Mutating an antibody Fv against a RelE/ParE family toxin

The binder covered a surface of loops rich in proline, glycine and serine, together with neighbouring strands and charged residues from helices. This surface belonged to a type II toxin-antitoxin system RelE/ParE family toxin from Streptomycetaceae. All structures and binding outcomes described here were computed, and none was measured.

Target sequence: MTLTLIWAPRATRQFGTLRQADHPGAKGCAAAVRCLVDEPAPPDAVPIGGSGYYRLHVGEWRAMYRLIEAEGALHVLTVGRVRG

Starting Fv: VH: QVQLPESGPRLVKPSETLSLTCSVSGESVNSRSNTYTWIRQHPGKGLEWIGNIQGGGRTNYSPSLKTRLTISIDTSKNQFYLRLNSATAADTAVYYCARFSETTSKNGNAVRVMDVWGQGTTVTVSS VL: DIVMTQSPLSLPVTPGEPASISCRSSQSVLLIEDMYLLDWYLQKPGQSPQLLIYLASNRFSGVPDRFSGSGSGTYFTLKISRVEAEDVGVYYCMQSLQSPLTFGQGTKVEIK

Here is the predicted structure of the unmutated complex.
Amino acid sequence: MTLTLIWAPRATRQFGTLRQADHPGAKGCAAAVRCLVDEPAPPDAVPIGGSGYYRLHVGEWRAMYRLIEAEGALHVLTVGRVRG
Amino acid sequence: QVQLPESGPRLVKPSETLSLTCSVSGESVNSRSNTYTWIRQHPGKGLEWIGNIQGGGRTNYSPSLKTRLTISIDTSKNQFYLRLNSATAADTAVYYCARFSETTSKNGNAVRVMDVWGQGTTVTVSS
Amino acid sequence: DIVMTQSPLSLPVTPGEPASISCRSSQSVLLIEDMYLLDWYLQKPGQSPQLLIYLASNRFSGVPDRFSGSGSGTYFTLKISRVEAEDVGVYYCMQSLQSPLTFGQGTKVEIK
């Protein structure tokens, strides 16, 4: 069963804004998010309790997503960058 | 429909391994959408999270128990397990298994919650 | 670790009267927007815990509407509008935002 990747409007706006400050990092983050359709719980994704929500770590980037197996969909909910 | 009876020895000697089984009925432990959890309750005390295991085998352990703790799944028997090495009297408790399952909030947001618990099994660690 | 602190720890009640239990977390349990990973459980005497409220304010299926939850940030409240004899037991709040998952100390509700 193939997962559909869905970006929430908030995540899309956050990604667009943050990409302007870090284009190479944004490319890496987008690639890592696309790989989630093949591996929805990779080692770089930290589960948030048992809630079904995950935080993906890609360098300084963080993406929060949710897998809805009944819909065959993975929703990217927010995207952010930590400064370090 | 979903039931999670716990089983295992009631008495464990100090330094031995505490081993418990949760037998899952009404669903498969092999689903990636389920998270299976061990929780314990010391005599006269509150609830303590021990750890959980997701479909696919990924575990998450309480830091205070991590060095002694193994949680595992056997899909052919539809069971998951608690193994706690080097037991001490401080491990005396009622042990529960529980599972996270999906529900929907009044605003339409999906979330998984600990909605099914086993009946609990008492383990005493004593000489 | 996120420490969950309940008040009161003991709550004697008269049937038919309201009851209120508070839970404070040492840091925010916000998942996203207005979703707080804050759940309430009731452990009736001799029973395993049962889920009452999730995401701070959502009643779980089959829970009577006399139970309600509210709160945000680090302060949450469980209310019982009219306590019944079957509501006795120990109430726990729990956060699941951060590992380790942690419970409050429990609030024992009993008939006086």

Residues were numbered sequentially along each chain, without an antibody numbering scheme. Each design was built on, and compared with, the best obtained up to that point, called the reference.

Heavy-chain V111D, applied to the starting Fv, yielded a much looser predicted binder. Val111, in CDR-H3, had only grazed target Ser51 and Tyr53, and the variant could not be placed reliably on the target. Such light contact hardly explained the loss, although a carboxylate may have been costly to accommodate there.

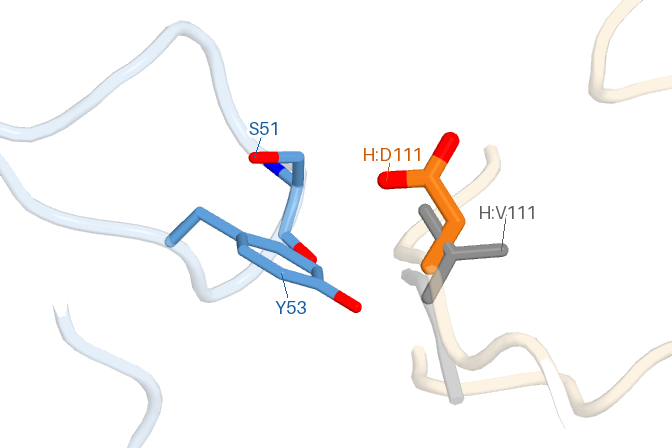
Heavy-chain V111D is overlaid on the earlier pose near target Ser51 and Tyr53, with the old side chain gray, the new one orange and target residues blue. These views use one predicted model apiece and draw its polar contacts as dashes; the description keeps to bonds found in a majority of the models.

The light-chain L97M variant, set against the reference, was predicted to be an equivalent binder. In CDR-L3, leucine had just reached target Ile48, whereas methionine packed against it in a shifted pose. The closer contact brought no evident benefit, and leucine was retained.

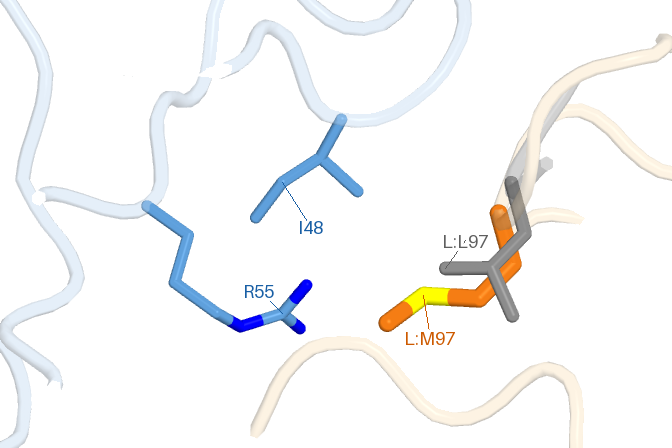
Light-chain L97M is shown with target Ile48 and Arg55.

When light-chain L31Y was introduced, modelled binding became far looser. Leu31, in CDR-L1, had nestled against target Ile48, Tyr53 and Met64, and no dependable pose emerged with tyrosine. The larger, rigid ring probably fitted this hydrophobic patch poorly.

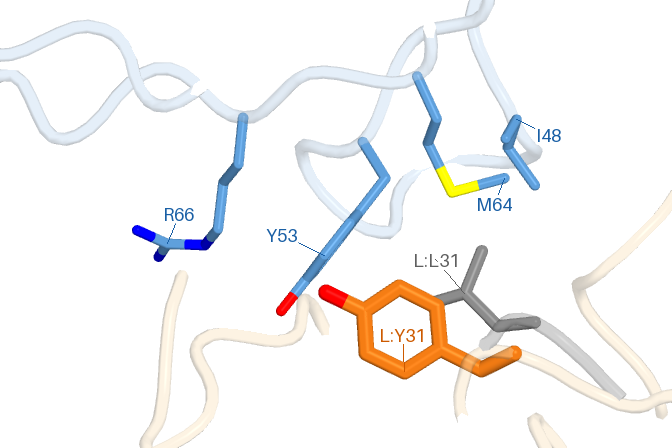
Light-chain L31Y is overlaid on the earlier pose among target Ile48, Tyr53, Met64 and Arg66.

The predicted grip of the heavy-chain R32V/light-chain M35I variant was about as tight as before. In CDR-H1, Arg32 gave up a salt bridge with target Glu69, and valine merely brushed target Thr2 and Thr4. Light-chain Met35 had touched target Tyr53 lightly, while isoleucine made no consistent contact. Heavy-chain Asn109 gained packing on target Pro9. The salt bridge thus appeared replaceable, but neither mutation was kept.

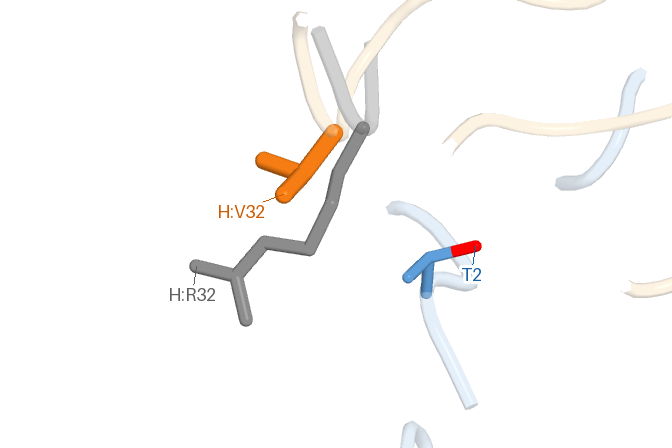
Heavy-chain R32V is shown near target Thr2, with the old binder superposed on the new pose.

Following heavy-chain R112Q, the target was predicted to be bound about as well as by the reference. Glutamine preserved this CDR-H3 position's main-chain hydrogen bond with target Ser51 and its packing on Ser51 and Gly52, neither of which evidently required a charge. The pose shifted and contacts with target Glu69, Tyr53 and Gly50 formed elsewhere, without net gain, so the reference stood.

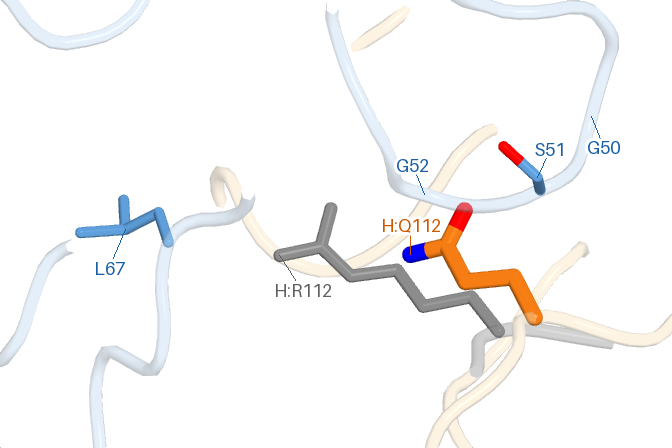
Heavy-chain R112Q is shown with target Gly50, Ser51, Gly52 and Leu67.

Heavy-chain R32Y/light-chain E33D was examined next, and predicted binding was enhanced by it. Tyr32 exchanged the salt bridge to target Glu69 for packing on target Pro40, Ala41 and Leu67, while the shorter Asp33, in CDR-L1, preserved the salt bridge with target Arg10. In the shifted pose, heavy-chain Ser31 and Ser33 hydrogen-bonded to Glu69, and light-chain Ile32 lost contact with target Leu77. Adding nonpolar packing while keeping Glu69 partnered may have helped, but neither mutation could be credited alone. This design became the reference.

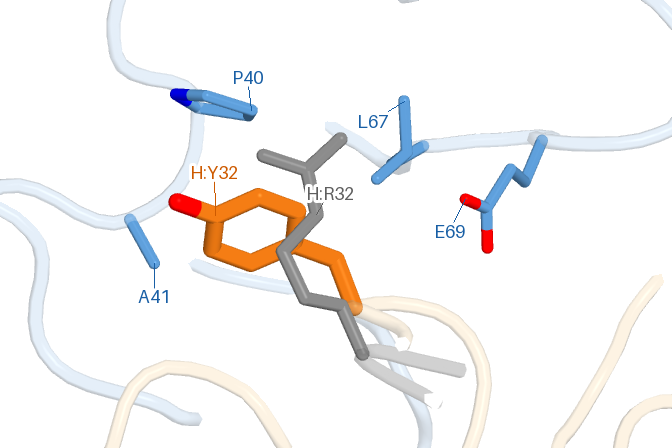
Heavy-chain R32Y is shown with target Pro40, Ala41, Leu67 and Glu69.

Light-chain I32R, applied to this reference, yielded a much looser modelled binder. Ile32, in CDR-L1, had rested on target Met64, and the arginine variant had no reliable pose. A long, positive side chain was plausibly ill suited to a nonpolar contact near target Arg10.

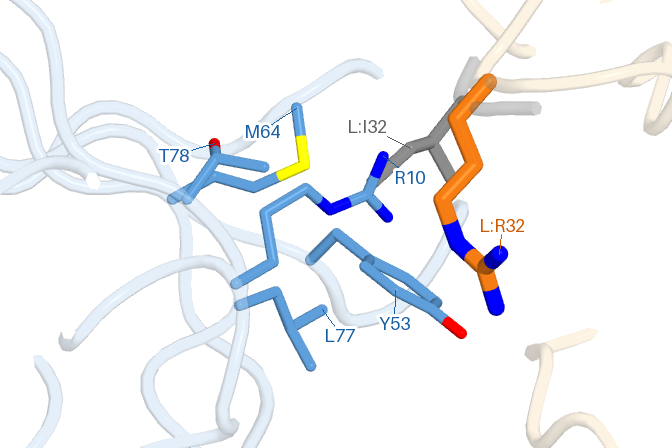
Light-chain I32R is overlaid on the earlier pose near target Arg10, Tyr53, Met64, Leu77 and Thr78.

The heavy-chain E102A/light-chain I32L variant was predicted to be a far weaker binder than the reference. Glu102, in CDR-H3, had made no persistent target contact, and Ile32 had packed on target Met64. The variant's placement was uncertain, so the loss could have reflected altered branching at light-chain position 32, removal of the acid, or both.

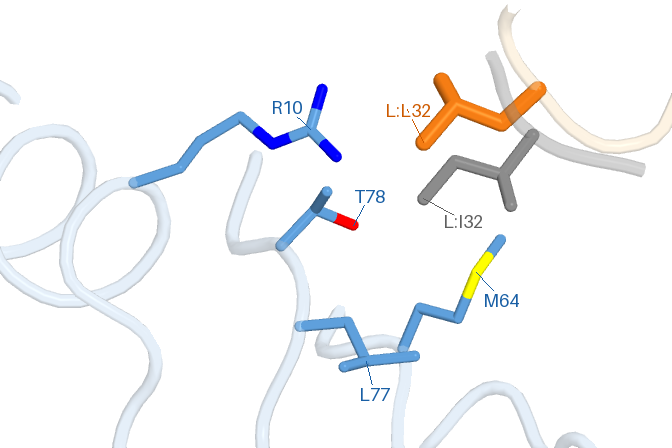
Light-chain I32L is overlaid on the earlier pose near target Arg10, Met64, Leu77 and Thr78.

With light-chain L31K introduced, computed binding was far looser. Leucine had packed on target Ile48 and Tyr53 in the reference, whereas lysine left no credible pose. Together with the tyrosine result, this suggested that the patch favored a compact, uncharged aliphatic side chain.

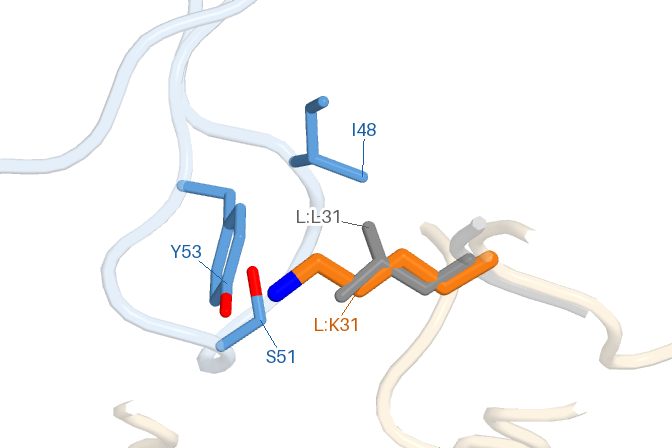
Light-chain L31K is overlaid on the earlier pose beside target Ile48, Ser51 and Tyr53.

The heavy-chain Q54Y variant's predicted grip was tighter than before. In CDR-H2, glutamine had hydrogen-bonded to target Tyr54. The new tyrosine instead packed on target Pro47 and hydrogen-bonded to the backbone of Gly49. Aromatic rings pack well against proline, which may have accounted for the gain. This design became the reference.

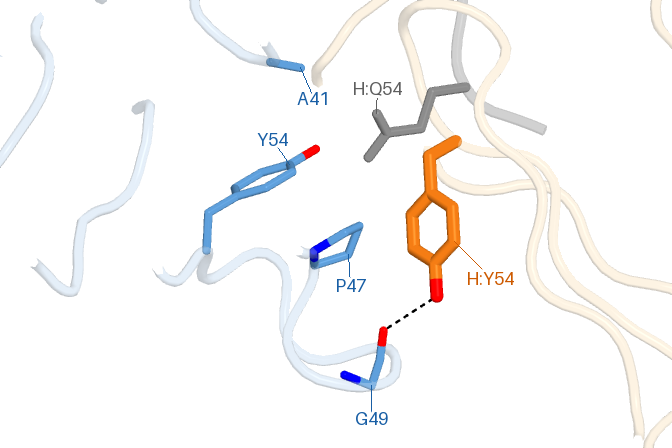
Heavy-chain Q54Y is shown with target Ala41, Pro47, Gly49 and Tyr54.

Following light-chain L97W, the target was expected to be bound about as well as by the reference. Tryptophan kept the main-chain hydrogen bond that leucine now made with target Gly49 and added packing on target Ile48, while heavy-chain Arg58 lost packing on target Pro43. As with methionine, reaching Ile48 offered no net advantage, and leucine stayed.

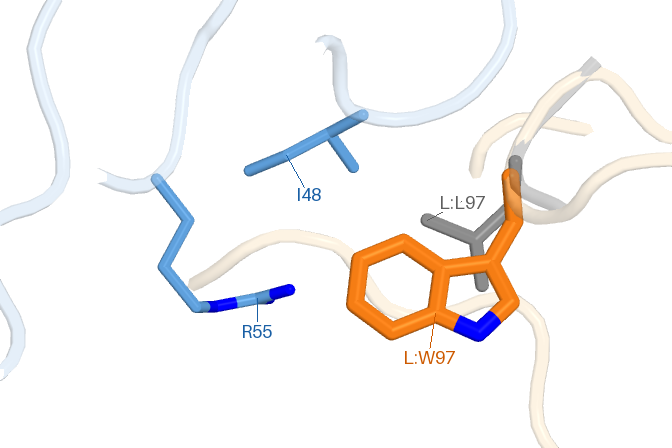
Light-chain L97W is shown with target Ile48 and Arg55.

Heavy-chain Y32L was then examined, and predicted binding was essentially unaffected. Leucine retained tyrosine's packing on target Pro40 and Leu67 but not Ala41, and heavy-chain Ser33 lost its backbone hydrogen bond to target Glu69. A sizeable hydrophobic side chain seemed sufficient here, although tyrosine remained in the reference.

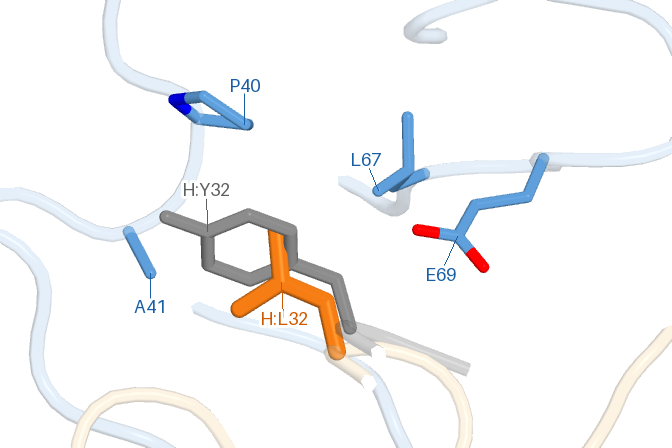
Heavy-chain Y32L is shown with target Pro40, Ala41, Leu67 and Glu69.

Heavy-chain G55Y/R112K yielded a binder predicted to be equivalent to the reference. Gly55, in CDR-H2, had skimmed target Ala41, and tyrosine found no stable partner. Arg112 now lay near the like-charged target Arg66; lysine, also positive, kept its contacts with target Ser51 and Gly52. Light-chain Leu31 regained packing on target Met64, while heavy-chain Tyr32 lost target Ala41. Neither mutation was carried forward.

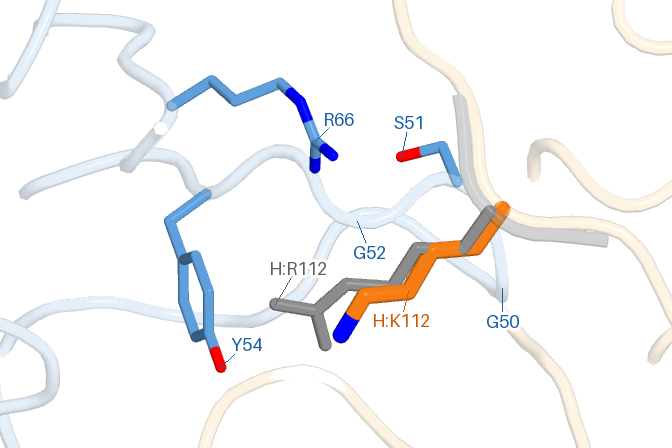
Heavy-chain R112K is shown with target Gly50, Ser51, Gly52, Tyr54 and Arg66.

The heavy-chain Y54F variant, set against the reference, was an equivalent binder in the predictions. Phenylalanine still packed on target Pro47 but lacked the hydrogen bond to Gly49, implying that the ring mattered more than the hydroxyl. Tyrosine was retained.

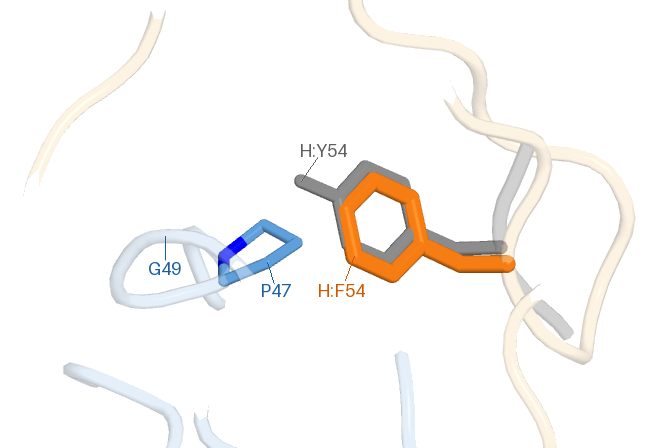
Heavy-chain Y54F is shown with target Pro47 and Gly49.

When heavy-chain R112Q was introduced into this reference, predicted binding became tighter. Glutamine again kept the contacts with target Ser51 and Gly52, and it removed the positive charge near target Arg66. Light-chain Leu31 regained target Met64, as it had in the lysine design, and heavy-chain Arg58 lost packing on target Pro43. Relief of repulsion was a plausible explanation, since the same mutation had made little difference in the starting Fv, where that close approach was not seen. The mutation was kept.

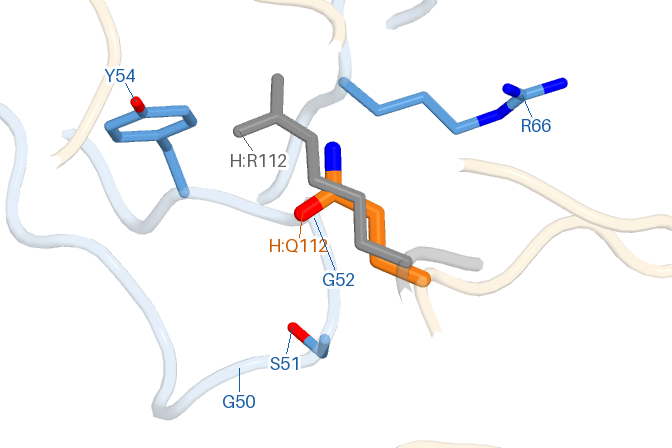
Heavy-chain R112Q is shown with target Gly50, Ser51, Gly52, Tyr54 and Arg66.

This design, combining heavy-chain R32Y/Q54Y/R112Q with light-chain E33D, was the best overall and was predicted to bind far better than the starting Fv. Its confidently modelled interface also included a salt bridge between heavy-chain Glu102 and target Arg66.

Final Fv: VH: QVQLPESGPRLVKPSETLSLTCSVSGESVNSYSNTYTWIRQHPGKGLEWIGNIYGGGRTNYSPSLKTRLTISIDTSKNQFYLRLNSATAADTAVYYCARFSETTSKNGNAVQVMDVWGQGTTVTVSS VL: DIVMTQSPLSLPVTPGEPASISCRSSQSVLLIDDMYLLDWYLQKPGQSPQLLIYLASNRFSGVPDRFSGSGSGTYFTLKISRVEAEDVGVYYCMQSLQSPLTFGQGTKVEIK

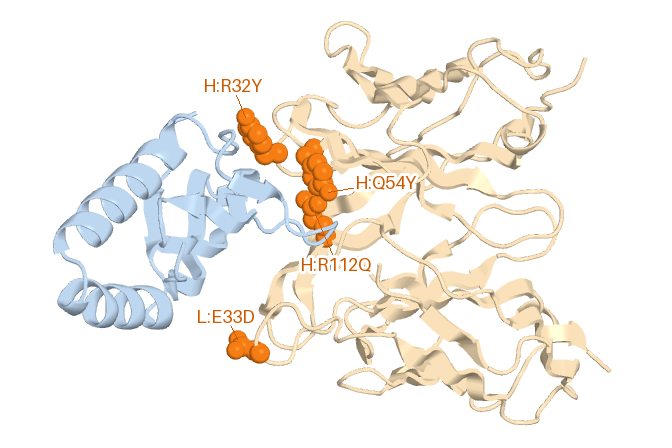
The final complex is shown with the target pale blue, the binder pale orange and side chains differing from the start as orange spheres.

Overall, the predictions favored nonpolar packing around a target loop, Gly49 to Tyr53, held largely through backbone hydrogen bonds. In the heavy chain, they favored an aromatic ring at 54 on target Pro47, tyrosine or leucine at 32 on target Pro40 and Leu67, and neutral glutamine at 112 near target Arg66. Heavy-chain Arg58 bonded to the target backbone, and Ser31 and Ser33 to target Glu69. In the light chain, the preferred arrangement had Leu31 and Ile32 on the target's Ile48, Tyr53 and Met64 patch, with an acid at 33 facing target Arg10. Extra bulk at light-chain 97 added nothing. The changes to avoid were tyrosine or lysine at light-chain 31, arginine at light-chain 32, aspartate at heavy-chain 111, and the pairing of heavy-chain E102A with light-chain I32L.